The chemical problem at this site was how to cover nonpolar side chains and exposed loop backbone while accommodating the arginines and acidic residues around them. The target was a response regulatory domain-containing protein from Actinomycetota, and the binder was a 67-residue minibinder.

Target sequence: MRILLVADHPGDARVVENALVSEGHTVTTCNDRHGGPCRGIADLDECPLESAVDVAVIARSVNDRRGIGEMGAVCAARHRVGVVEIDPAEPGSRSIYDLTDEADQQIFQEYVNAVTEMLQPVLGDDPFEVSVTRRERDVQVWVKLGFSCSPIVVSSVADRARAGVRHYDRFAQVIDVSVVQPASC

Starting binder: ARRFKIDEQDAEDFFESLLKSGYAKYYFRFFRRLRRDFLSDRLDRGEGPPDALRSVFIRILKDLLKQ

Modelled complex:
Amino acid sequence: MRILLVADHPGDARVVENALVSEGHTVTTCNDRHGGPCRGIADLDECPLESAVDVAVIARSVNDRRGIGEMGAVCAARHRVGVVEIDPAEPGSRSIYDLTDEADQQIFQEYVNAVTEMLQPVLGDDPFEVSVTRRERDVQVWVKLGFSCSPIVVSSVADRARAGVRHYDRFAQVIDVSVVQPASC
Amino acid sequence: ARRFKIDEQDAEDFFESLLKSGYAKYYFRFFRRLRRDFLSDRLDRGEGPPDALRSVFIRILKDLLKQ
């Protein structure tokens, strides 16, 4: 996986990075050393979140307070990248794949919720289902209607679904909406 | 599943850590570009510059999470 790693302490970052790299993951950091300013803010134009990131990992001991070295996790959440925490004392205690799946489940439910909220005023009590998948910054939405409707309503549903995704994820690039109706029989 | 969240104490901890880092001006320069309207409003209301910057920083953190 392509992992963004953030930490308040260089030692914590090093321990967790070594564990993730030994498992074959690609690790990128926001700060170039010693908890200094983020590369994207320090006029380096190299924000890791401009590239594809599968998960953001916070390396923090359970007894430590949060600090500015973790700001990249806030940025990851803004980009709708899953955020997980790893304790440097037990860096292999949980599968990174399981942690990422748990974080992603919540994010995809939030996409669904955002689209559903935008569709509810137009569809009222009429039944529908929403499914969302994402690859990098390309979002695919399926809206399955429990009824048949005019092309005007279909177009309105697609536009509102697209707006729902845009409201939740300002960094989505391609938003493709498919509206599916029951067969006429 | 668990949602990543920043509560009010987390935001205060981030601000305190930022002030101690020696790099605060880089972050405030960037955040000022994002919320110039909010910072100007706080200064126009007579807040001192340190308090106005604190308010802008906390507001930006909350906006970034889209709570």
């Amino acid at each position: 996986m392509r992992i963004l790693l953030v930490a308040d302490h260089p030692g914590d970052a090093r321990v967790v990075e070594n564990a993730l790299v030994s498992e074959g993951h690609t690790v990128t950091t926001c700060n170039d050393r010693h908890g200094g300013p983020c590369r994207g803010i320090a006029d380096l134009d190299e924000c890791p979140l401009e590239s594809a990131v599968d998960v953001a990992v916070i390396a923090r001991s359970v007894n430590d307070r949060r600090g500015i070295g973790e700001m990249g996790a806030v940025c990851a959440a803004r980009h709708r990248v899953g955020v997980v925490e790893i304790d440097p004392a037990e860096p292999g205690s949980r599968s990174i794949y399981d942690l990422t799946d748990e974080a992603d489940q919540q994010i995809f439910q939030e996409y669904v919720n955002a689209v559903t909220e935008m569709l509810q005023p137009v569809l009222g009590d009429d039944p529908f289902e929403v499914s969302v998948t994402r690859r990098e910054r390309d979002v695919q939405v399926w809206v399955k209607l429990g009824f048949s409707c005019s092309p005007i309503v279909v177009s309105s549903v697609a536009d509102r679904a697209r707006a729902g995704v845009r409201h939740y994820d300002r960094f989505a690039q391609v938003i493709d909406v498919s509206v599916v109706q029951p067969a006429s029989c | 599943a668990r949602r990543f969240k920043i509560d009010e104490q987390d935001a205060e901890d981030f601000f305190e850590s930022l002030l101690k880092s020696g790099y605060a001006k880089y972050y405030f320069r960037f955040f000022r570009r994002l919320r110039r309207d909010f910072l100007s409003d706080r200064l126009d209301r007579g807040e001192g510059p340190p308090d106005a910057l604190r308010s802008v920083f906390i507001r930006i953190l909350k906006d970034l999470l889209k709570q």

All structures and binding changes here were computational predictions, not experimental observations. Each mutant was compared with the parent, meaning the best design up to that point. Mutations always refer to the binder.

## Ser17Asp and Tyr27His

This pair ranked worse than the parent and yielded no reliable binding pose. Ser17, in helix 1, had hydrogen-bonded to the backbone of target Ile68. Tyr27, in helix 2, had lain against target Pro37, Ile41 and Ile68 and hydrogen-bonded to the Cys38 backbone. A charge beside the backbone or a more polar ring could each have suited this patch poorly.

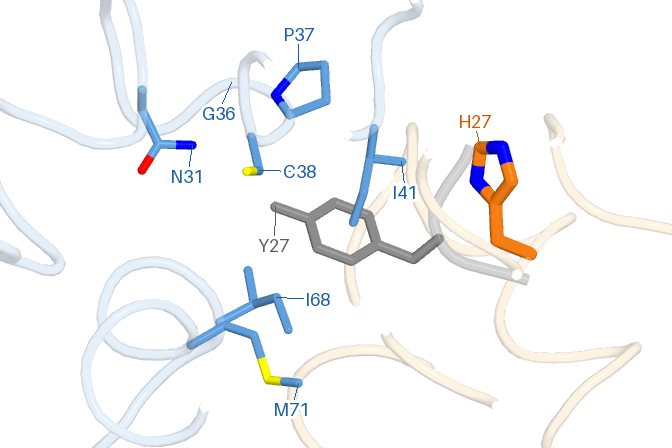
Tyr27His overlaid on the parent's pose, with the old side chain gray, the new one orange and target residues, including Pro37, Ile41 and Ile68, blue. Here and below, any dashes link polar atoms that lie close in one sampled model; only those that persist from model to model count as bonds in the text.

## Arg3Lys, Phe4Val and Leu64Lys

These mutations also ranked worse, and the model could not place the binder with confidence. In the parent's N-terminal loop, Arg3 formed a salt bridge with target Glu110, while Phe4 rested on target Ala73, Val74, Ala77 and Val83. Leu64, in helix 3, touched target Val74 and Arg78. Valine probably filled less of Phe4's space, and Lys64 may have been repelled by Arg78.

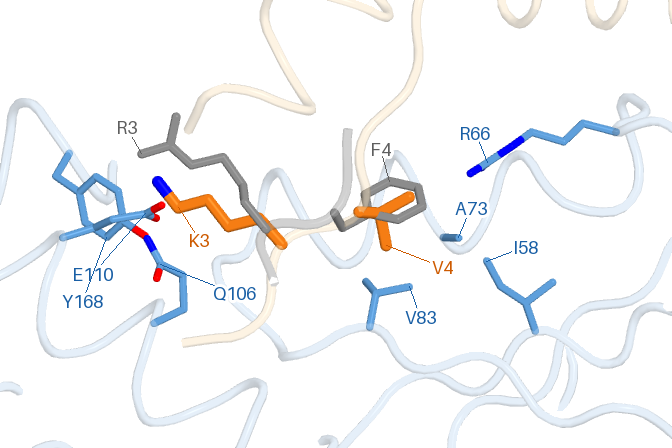
Phe4Val and Arg3Lys overlaid on the parent's pose, with target Ala73, Val83, Gln106 and Glu110.

## Ile6Gln

On its own, Ile6Gln ranked worse and left the pose uncertain. Ile6, in the same loop, had contacted target Val74, so a polar amide was presumably a poor substitute beside that hydrocarbon side chain.

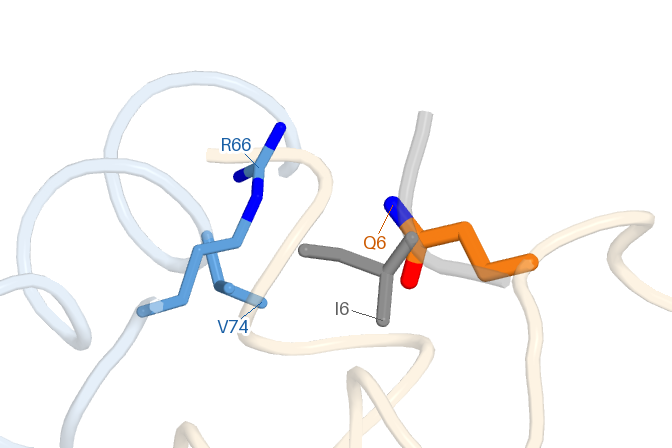
Ile6Gln overlaid on the parent's pose, with target Arg66 and Val74.

## Arg2Asn, Arg3Lys and Tyr27Arg

The parent ranked better than this mutant, for which no convincing complex emerged. Asparagine could not reproduce Arg2's salt bridge to target Glu102, and lysine shortened position 3's reach toward target Glu110. Arg27 put a charge where a ring had met nonpolar surface, a plausible liability that was not tested separately.

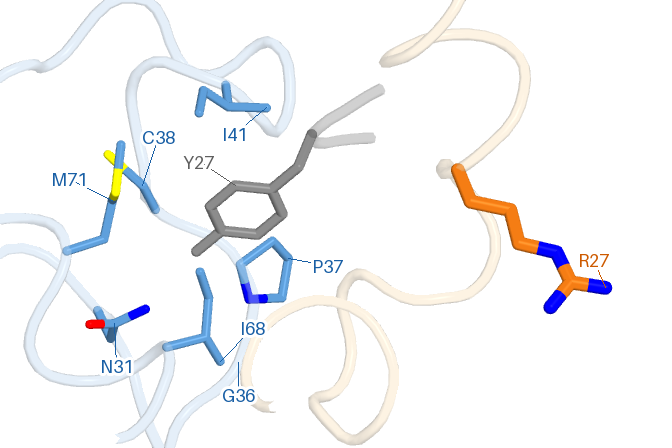
Tyr27Arg overlaid on the parent's pose, with target Pro37, Ile41 and Ile68.

## Asp10Trp, Phe14Glu and Leu65Trp

The ranking was again worse, with no dependable pose. In helix 1, Asp10 had paired with target Arg66, and Phe14 had covered target Arg66, Gly67, Glu70 and Val74. Leu65, in helix 3, had also touched Val74. Losing a salt bridge, placing an acid near Glu70 and crowding Val74 were all possible causes.

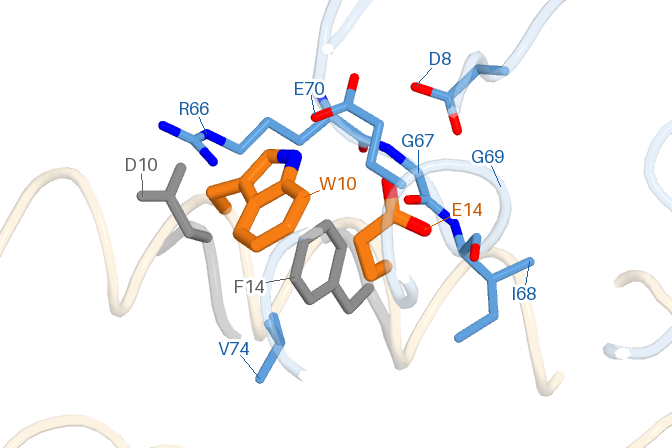
Phe14Glu and Asp10Trp overlaid on the parent's pose, with target Arg66, Gly67, Glu70 and Val74.

## Tyr23Phe and Tyr27Phe

Removing both hydroxyls left the ranking about the same, so the parent stayed. Phe23 preserved helix 2's contact with target Gly36 and Pro37. Phe27 gave up the tyrosine's contacts, including its hydrogen bond, and met target Met71 instead. Set beside the histidine and arginine mutants, this suggested that a nonpolar ring mattered more here than the hydrogen bond.

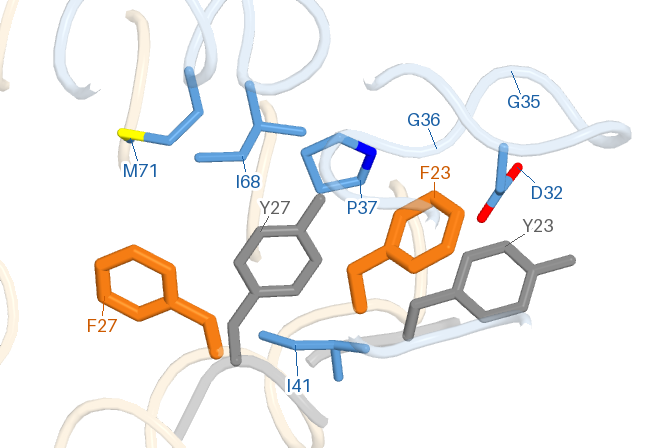
Tyr27Phe and Tyr23Phe, with target Gly36, Pro37, Ile41, Ile68 and Met71.

## Leu18Met

This mutant ranked far better and became the parent. Met18, in helix 1, touched target Ile68 just as leucine had. The gains appeared elsewhere: binder Tyr27 reached target Met71, the binder's Leu65 backbone hydrogen-bonded to target Arg80, and binder Gln67 bonded to target Arg170. The flexible, unbranched methionine may have let the helices settle more favorably against the target.

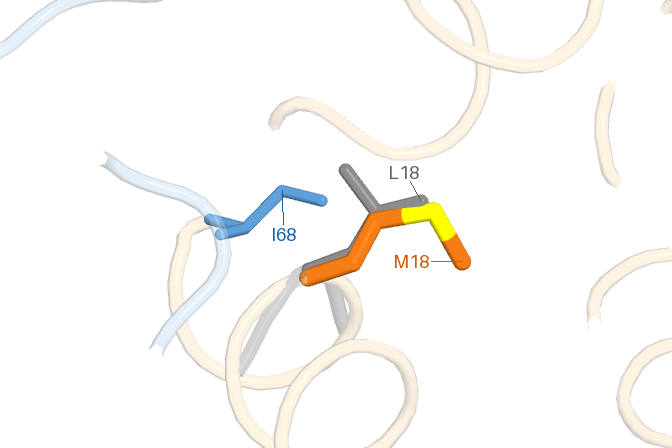
Leu18Met, with target Ile68.

## Arg3Ala, Tyr26Gln and Leu64Val

Together these ranked worse. Ala3 lost the salt bridge to target Glu110 and made only a backbone hydrogen bond to target Gln106. In helix 2, Gln26 touched target Ile41 where tyrosine had touched Pro37. Val64 kept target Arg78 but lost Val74, and binder Phe57 and Leu61 lost target Ile68 and Met71, respectively. Weaker charge pairing and thinner helix 3 packing may both have contributed.

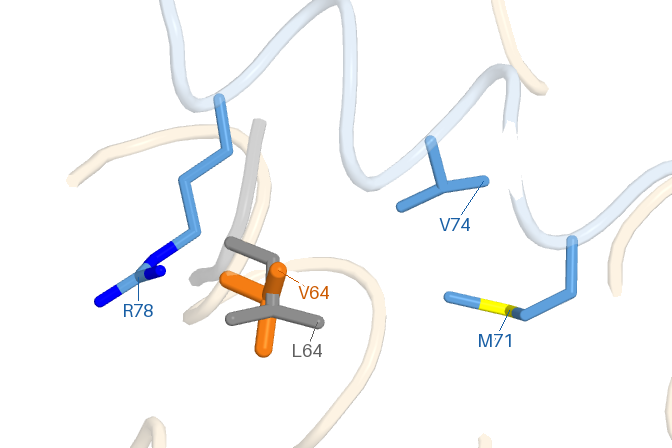
Leu64Val, with target Met71, Val74 and Arg78.

## Arg2Ser, Phe14Met and Leu34Glu

This combination ranked better, and all three mutations were carried forward. Arg2 had by now only grazed target Glu102, so little was apparently lost when Ser2 made no lasting contact. Met14 kept target Arg66 and Gly67 and exchanged Glu70 for Met71, a more natural nonpolar partner. Glu34, in helix 2, retained leucine's contact with target Arg78 and added a salt bridge. Either gain could have helped, even though binder Ile6 lost target Val74.

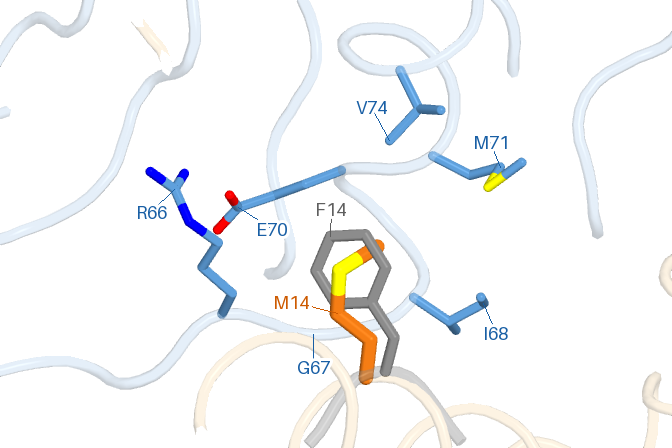
Phe14Met, with target Arg66, Gly67, Glu70 and Met71.

## Phe30Gln and Leu61Phe

The result ranked far worse. Phe30, in helix 2, had covered target Ile41 and Cys75, whereas glutamine kept only Ile41. Phe61, in helix 3, still met target Met71 and Val74, but binder Leu65 lost Val74 and binder Glu34 no longer packed against target Arg78. A polar residue on the nonpolar face, or a bulky ring displacing its neighbors, could have been responsible.

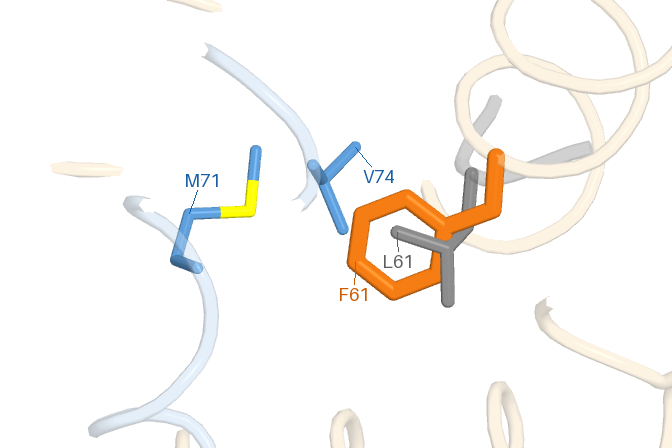
Leu61Phe, with target Met71 and Val74.

## Asp13Trp and Arg33Leu

This double mutant ranked worse. Trp13, in helix 1, still lay against target Arg65 but could not keep aspartate's salt bridge. Position 33, in helix 2, had no stable target contact either way, yet neighboring Glu34 lost its bridge to target Arg78. The lost charge pairs offered a likely explanation.

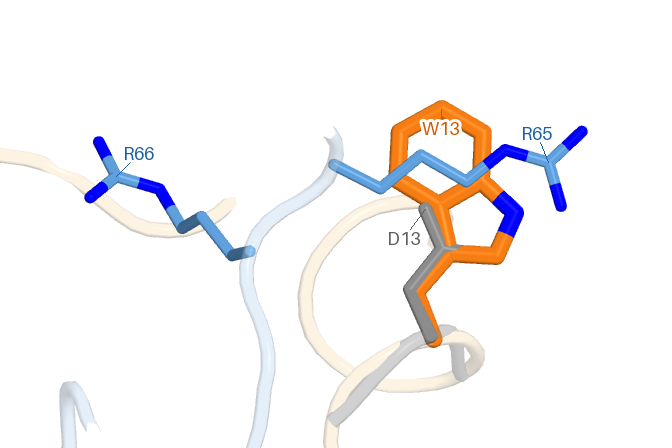
Asp13Trp, with target Arg65 and Arg66.

## Arg29Tyr

The ranking was essentially unchanged, and the mutation was not kept. Neither side chain at this helix 2 position engaged the target consistently. Binder Tyr26 gained target Ile41, while binder Arg36 came near the like-charged target Arg170.

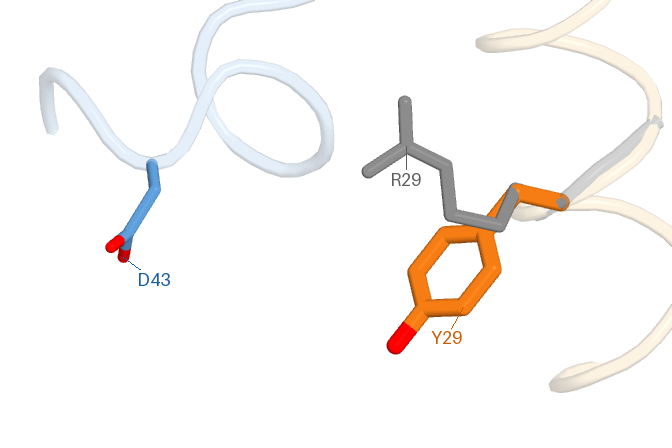
Arg29Tyr, with target Asp43.

## Leu39Asn and Asp63Glu

These ranked better and gave a new parent. Neither loop position 39 nor helix 3 position 63 held a target contact before or after. However, binder Arg29 now hydrogen-bonded to the backbone of target Ala42 and lay against Leu44, while binder Arg33 bonded to the Leu44 backbone. The effect was presumably indirect, and the contacts did not reveal how it arose.

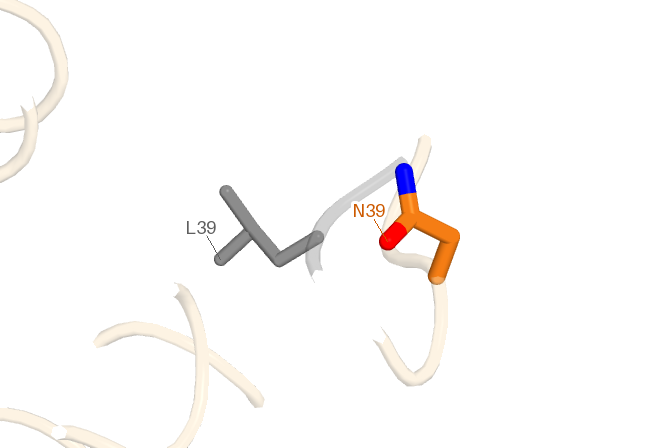
Leu39Asn, with the old binder overlaid on the new pose and no target residue near enough to draw.

## Lys20Glu, Phe38Ala and Leu64Val

Compared with that parent, this mutant ranked far worse. Positions 20 and 38 had no persistent target contacts before or after, and Val64 still touched target Arg78. Yet binder Tyr26 lost target Ala42, and binder Arg29 let go of Ala42 and Leu44. Removing the loop's Phe38 ring may have loosened the binder's own fold, although every mutant that replaced Leu64 had also ranked worse.

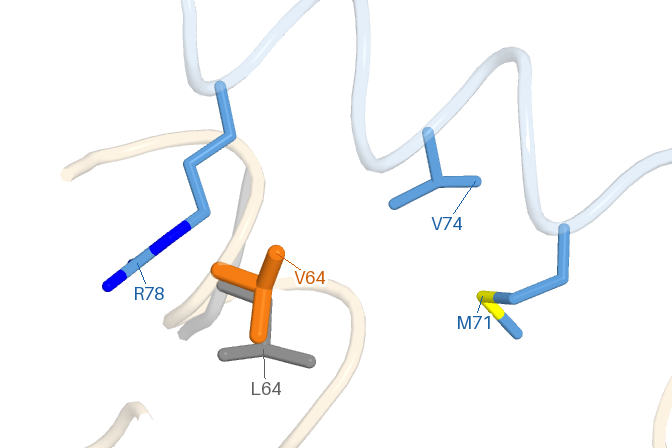
Leu64Val, with target Met71, Val74 and Arg78.

## Lys5Arg, Phe31Leu and Ile60Phe

This set ranked worse. Arg5 preserved the loop's backbone hydrogen bond to target Arg66, and position 60, in helix 3, remained without a steady partner. Leu31 only brushed target Met71, which phenylalanine had packed against, and binder Arg29 and Arg33 lost their hold on the target's Ala42–Leu44 stretch. Altered packing between the helices may have shifted helix 2.

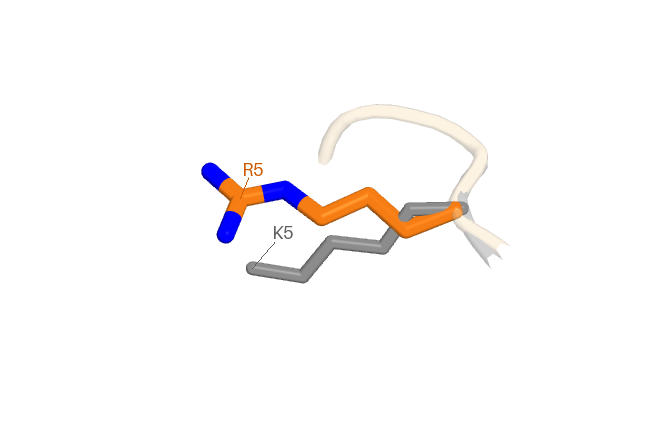
Lys5Arg, with no target residue near enough to draw.

## What the predictions favored

The best design carried Arg2Ser, Phe14Met, Leu18Met, Leu34Glu, Leu39Asn and Asp63Glu. It ranked far better than the start and had a confidently predicted interface.

Final binder: ASRFKIDEQDAEDMFESMLKSGYAKYYFRFFRRERRDFNSDRLDRGEGPPDALRSVFIRILKELLKQ

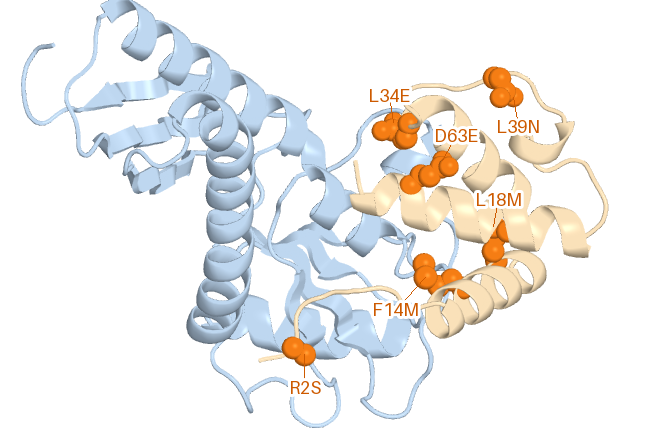
The final complex, with the target pale blue, the binder pale orange and side chains differing from the start as orange spheres.

The predictions favored a nonpolar center over target Ile41, Ile68, Met71 and Val74. That meant methionine at binder positions 14 and 18, rings at 27, 30 and 31, and leucines at 61, 64 and 65. Phe4 covered target Ala73, Ala77 and Val83, with nonpolar Ile6 nearby. Met18 was the only improvement isolated by a single mutation, so most other preferences remained inferences.

Around that center, the favored designs matched charges: binder Asp10, Asp13 and Glu34 with target Arg66, Arg65 and Arg78, respectively, and binder Arg3 with target Glu110. Binder Ser17, Arg29 and Arg33 hydrogen-bonded to exposed target backbone. The changes to avoid, judging by these predictions, were adding polar or charged groups to the nonpolar face, shrinking its side chains or crowding it with larger rings, and trading salt-bridging acids for tryptophan.